The starting design is a 63-residue minibinder that lays two helices against an ATP-binding cassette domain-containing protein from Gammaproteobacteria.

Target sequence: MVTLEQFRYLPSDATRPPACFDLHYSTPGMVAIVGDNGSGKSTLAQLMAGWYPDYLPGDIDGTGLLLGVPIGQLPLVEQSPAIQLVQQSPYLQLSGCTFSVEEEVAFGPENLGLQEAEILRRIDEALTLTNCQSLRHRHPGTLSGGETQRVVIASALAMQPRLLVLDEAFSRLTSAATGTLLERLQQWAQERHSLIVLFERNHFPFLTRCQRVWQLRDGALIPLC

Starting binder: MSFFKTREGRREYYARVLRERDRRAYERYQRALETGDEEERERALEELLAVRDIMAKYLGISS

The predicted pose of the binder on its target:
Amino acid sequence: MVTLEQFRYLPSDATRPPACFDLHYSTPGMVAIVGDNGSGKSTLAQLMAGWYPDYLPGDIDGTGLLLGVPIGQLPLVEQSPAIQLVQQSPYLQLSGCTFSVEEEVAFGPENLGLQEAEILRRIDEALTLTNCQSLRHRHPGTLSGGETQRVVIASALAMQPRLLVLDEAFSRLTSAATGTLLERLQQWAQERHSLIVLFERNHFPFLTRCQRVWQLRDGALIPLC
Amino acid sequence: MSFFKTREGRREYYARVLRERDRRAYERYQRALETGDEEERERALEELLAVRDIMAKYLGISS
């Protein structure tokens, strides 16, 4: 599902030697990449989301495959149904176009041209998984930071991705809410035959739920378990 | 609720809103480059790329 072999990304404005990534993982479930701020976690998350080259200008070297497709081969618009990214800043990831949470979650599936019944089923499932059913009719602009994070995750889940990249996507949730959500997401990934990649700080308390953990440090991925 | 009545109309509206967000985020980013304010540049770039990701994954368009 993800293959990086001596993979390097050289940003157009790079002033430092590029990081060199080695990572292989093809089993459904949940894994984590941990690192401190400034380690390059968010850039690696964006690379795994298929943002190169559309939103990450520069060059690549080595081997990088996402769902068996070379990084940079497909336009982001073609990859985005299969690969979804949720980033740390919750407010920026709401569309600004919708008047209810259910409309916000429906936004992506509508663009896929799915039958209405399938869209409704996906909305219901995503809201249930993220504990957002009670928010269903709320205006997205009224949500707390934690509520917004859950709704953005719901929007990504409604796309039914094969690869779900979560970049510090739980920072506004309580520890209890995070634990419950991760348990549901792990089960969802197994049932969907999907991979979740968490990008978190080194002290993230739920790493024991992950099948594999790497640390991003000094420009390299170091296996931890 | 009307989000299921006509996909083409909703998609056109959504595209218009998101293109305006993209234009404003791009202008913010360009101003930050001109002023050399590194913190503003980083914030503006984050917003710009978030908007473009929304456009790609939810409208199937690239900016």

All structures here are predicted, and each edit's effect is judged from the computed interface, not measured.

The binder's first helix rests Y13, Y14, V17 and L18 on target C97, with Y14 and L18 also reaching target F107. On either side, binder R10 forms a salt bridge with target E110, and binder R21 hydrogen-bonds to the target backbone at L92, L94 and S95. The second helix runs from target L92, past W51 and Y55, to F107.

The first candidate, R10I+Y13A+E47L, ranks far worse than the start. It removes the salt bridge to target E110, the ring lying on target C97 and the glutamate beside target L92. The model cannot place this binder reliably, so there are no new contacts to read, and no single edit can be blamed.

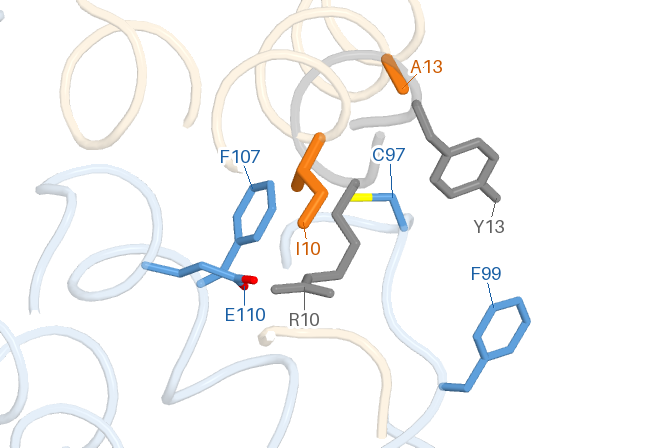
R10I and Y13A near target C97, F99, F107 and E110, with old side chains in gray, new ones in orange and target residues in blue. Here and below, any dashes link polar atoms that lie close in one sampled model; the discussion ignores those that don't recur across predictions.

F3R+Y14F+L59Q is less likely to bind than the start, by the model. Binder residue 3 moves from target E103 and A106 to F99, while F14 keeps the tyrosine's packing on target C97 and F107. Binder Q59 gives up the leucine's contact with target F107 and only grazes V77. Hydrogen bonds to target L85 and N111 also disappear, leaving several possible causes.

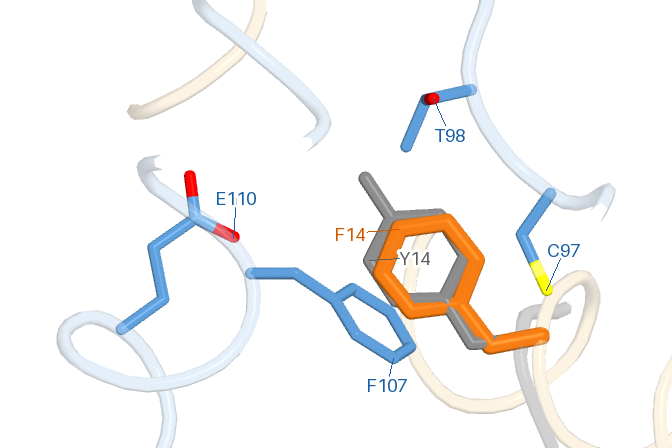
Y14F beside target C97, T98, F107 and E110.

D53W, on its own, ranks worse. The aspartate both packs against target W51 and hydrogen-bonds to it; the tryptophan keeps the packing and reaches target L76, but loses the bond. Binder K57 also loses its bond to the backbone of target L85. Extra bulk apparently does not repay the lost polar contacts.

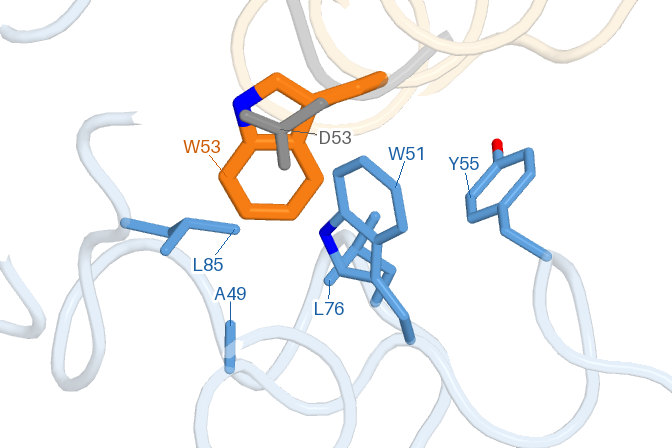
D53W among target W51, Y55, L76 and L85.

With L49Y+I54H+S62A, the design ranks far worse. Binder L49 touches both target W51 and Y55, whereas the tyrosine holds only W51. Binder H54 stays on target Q93, adding a bond to its backbone and packing on S95, and A62 loses a faint contact with target V77. The lost aromatic contact or the cost of burying a polar histidine may outweigh the gains.

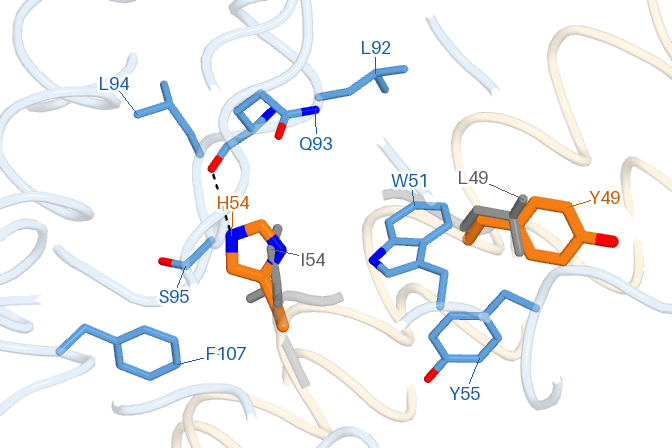
I54H and L49Y with target W51, Y55, Q93 and S95.

The candidate Y14W+E47Y+L49W is far less likely to bind, by the model. Binder W14 adds a bond to the backbone of target C97, Y47 remains on target L92, and W49 trades target Y55 for Q46. The whole binder shifts, moving its R10 salt bridge from target E110 to E103 and breaking its R7 bond to target L114. These larger rings together may not fit the original pose.

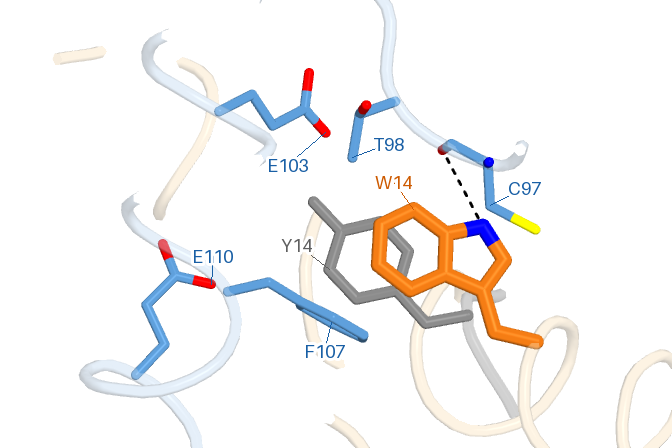
Y14W next to target C97, E103, F107 and E110.

The single edit Y14L ranks far worse. Leucine still touches target C97 and F107, but binder L18 slips from target C97 to S95, and binder F3 leaves target E103. These modest changes hardly explain so large a drop, though a short, branched side chain may fill the site less well.

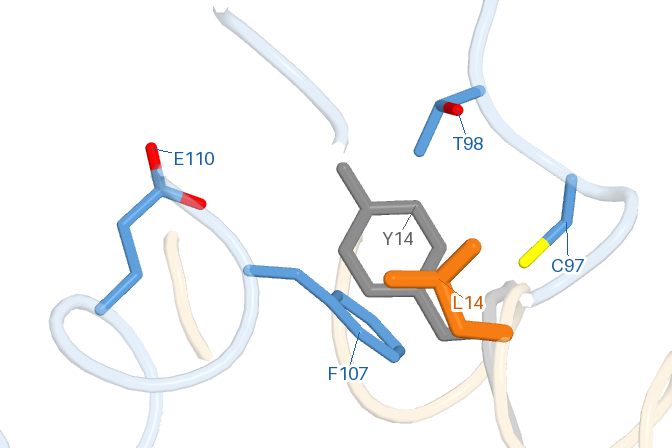
Y14L beside target C97, T98, F107 and E110.

Y58N ranks better than the start and becomes the best design so far. Asparagine keeps the tyrosine's packing on target F107 and G108 and its backbone hydrogen bond to target N111. The backbone of neighbouring binder L59 now bonds to N111 too, suggesting that a smaller side chain lets this end of the helix settle more comfortably.

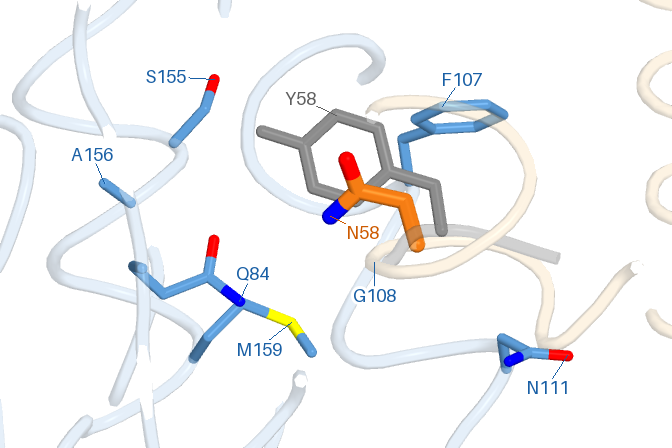
Y58N among target F107, G108, N111 and M159.

Adding R19S+D53Y+K57R makes the design more likely to bind, by the model, and all three edits are carried forward with Y58N. Binder Y53 loses the aspartate's bond to target W51, but packs across W51, Y55, L76 and L85 and bonds to the L85 backbone. Binder R57 bonds to the backbone of target Q93, where the lysine now makes only glancing contacts. Residue 19 has no lasting contact in either form. Tyrosine may suit this site by pairing a ring with a hydroxyl, which tryptophan lacks, but its contribution is not isolated.

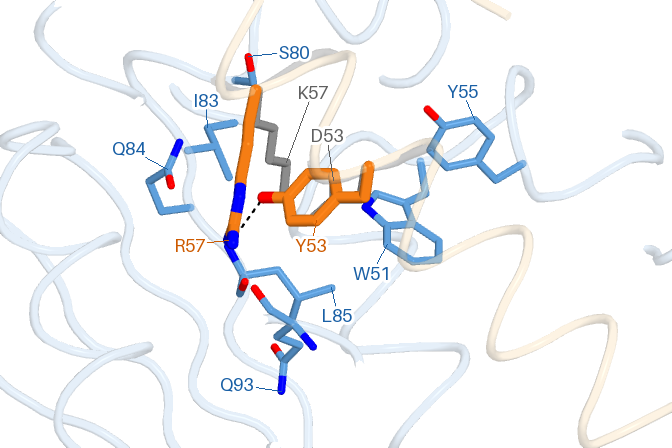
D53Y and K57R with target W51, Y55, L76, L85 and Q93.

Y14R+D22E+G36D ranks better again, and these edits join the best design so far. Binder R14 keeps the packing on target C97 and F107, lets go of T98 and adds a salt bridge to E110. Arginine offers a long aliphatic stem with a charged tip, a plausible match for a nonpolar patch beside an acid. Binder residues 22 and 36 have no steady hold on the target before or after, though they could contribute indirectly.

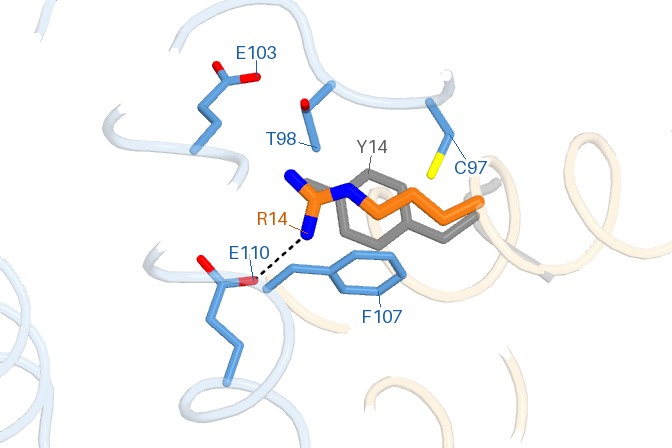
Y14R next to target C97, E103, F107 and E110.

R10Y+L18E+E47M ranks far worse than the best design so far. Binder Y10 exchanges the salt bridge to target E110 for packing on F99 and a bond to E103. Binder E18 keeps target F107 but loses S95 and C97, while M47 stays on target L92. Bonds from binder R7 to target L114 and from R11 to target N111 also go. A carboxylate against a nonpolar surface is one likely cost.

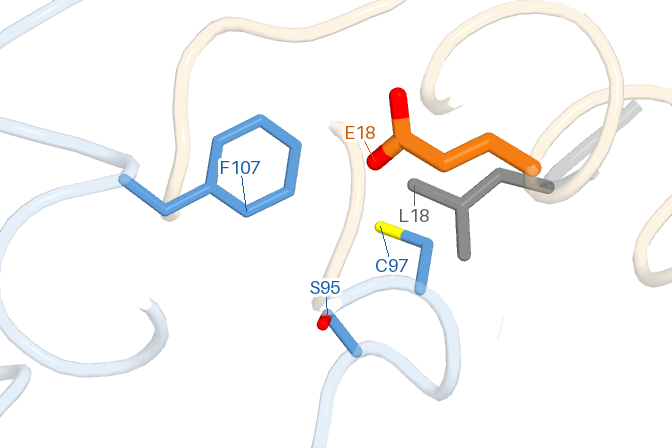
L18E beside target S95, C97 and F107.

By the model, R7K+A56V+L59Q is less likely to bind. Binder K7 stays on target E110 and bonds to its backbone, but lacks the arginine's bond to L114 and salt bridge to E116. Binder V56 extends from target L76 to V77, and Q59 again leaves target F107. The losses at either residue 7 or residue 59 could account for the decline.

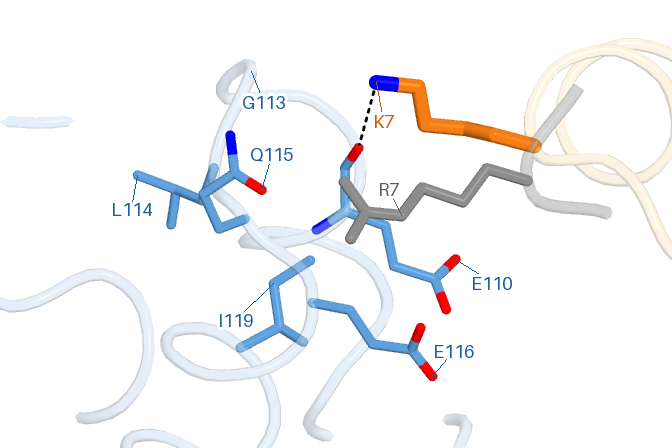
R7K near target E110, L114 and E116.

R21W ranks about level with the best design so far and is not kept. The arginine's bonds to the target backbone at L92, L94 and S95 give way to tryptophan packing on L92. Either that packing compensates, or the bonds matter less than they appear to.

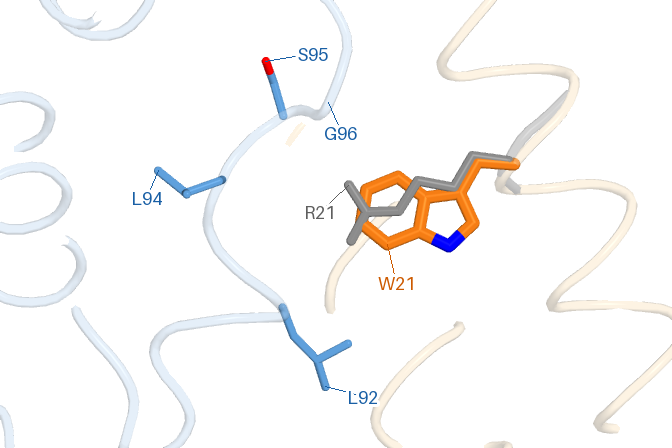
R21W alongside target L92, L94, S95 and G96.

The combination R7K+R14L+V17P ranks far worse. Binder K7 has no sustained contact with the target, and L14 keeps target C97 and F107 but cannot pair with E110. Binder P17 touches target C97 as valine does, although proline tends to disrupt a helix. Lost charge pairing and helix strain are both plausible causes.

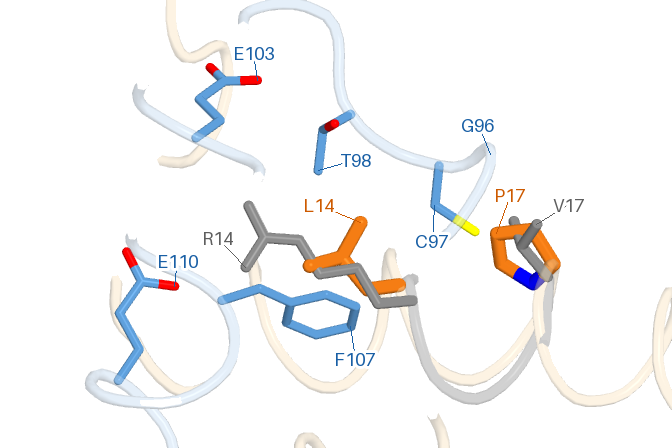
R14L and V17P with target G96, C97, F107 and E110.

V17F+R57F+L59T leaves the design less likely to bind, by the model. Binder F17 adds target G96 to its contact with C97. Binder F57 packs against target S80, Q84 and F107 and bonds through its backbone to N111, replacing an arginine that by now only brushes the target. Binder T59 moves from target F107 to V77, and N58 loses target G108. The added aromatic packing apparently does not offset the other changes.

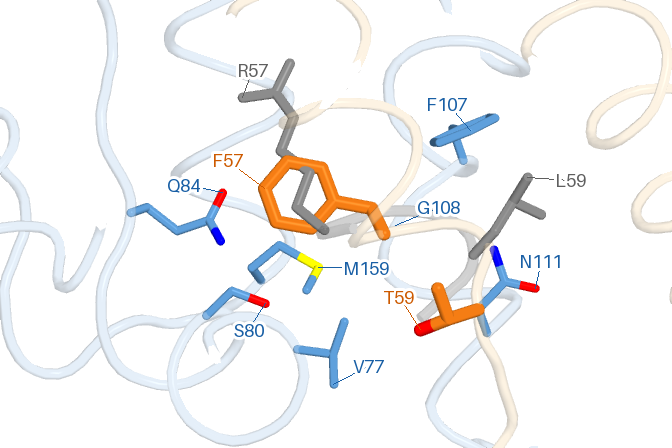
R57F and L59T among target V77, S80, Q84, F107 and N111.

Y13H leaves the ranking essentially unchanged, so the tyrosine stays. It lies on target C97 and F99, whereas histidine only skims C97, and binder R14 gains a salt bridge to target E103. The packing at residue 13 may be dispensable, or the new bridge may make up for it.

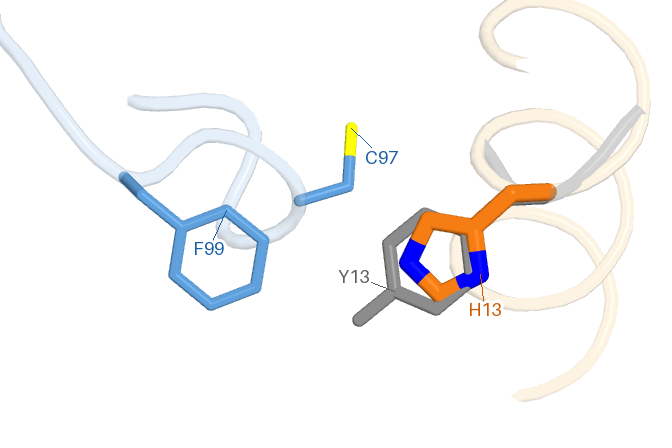
Y13H beside target C97 and F99.

The best design overall carries Y14R+R19S+D22E+G36D+D53Y+K57R+Y58N. It ranks far better than the start, and its interface is predicted with confidence.

Final binder: MSFFKTREGRREYRARVLSERERRAYERYQRALETDDEEERERALEELLAVRYIMARNLGISS

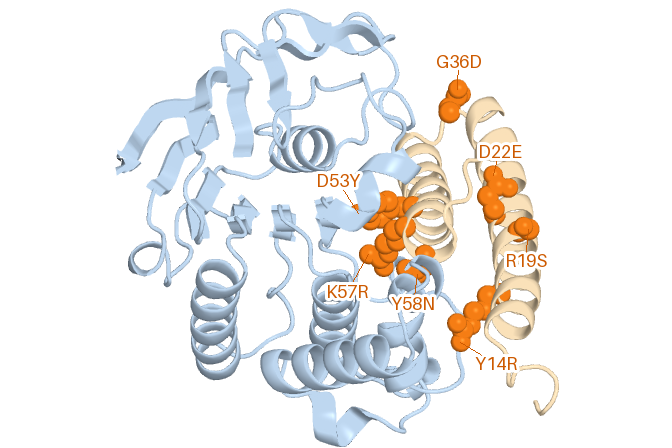
The final complex, with the target in pale blue, the binder in pale orange and side chains that differ from the start as orange spheres.

The predictions favor a binder that covers target C97 and F107 with nonpolar surface and meets the nearby target E110 and E116 with positive charge. On the binder's first helix, that means V17 and L18 for packing and arginines at 7, 10 and 14, with R11 bonding to target N111. On the second, they favor L49 and Y53 against target W51 and Y55, I54 on target Q93, and a compact asparagine at 58 with leucine at 59 against target F107. Of the retained edits, only Y58N is tested alone. Binder positions 13 and 21 look more flexible, accepting histidine and tryptophan respectively.

The clearest things to avoid in the binder are leucine at 14 and tryptophan at 53. Less certainly, because they come with other edits, the predictions also disfavor replacing R7 or R10, proline at 17, an acid at 18, large rings at 49 and polar side chains at 59.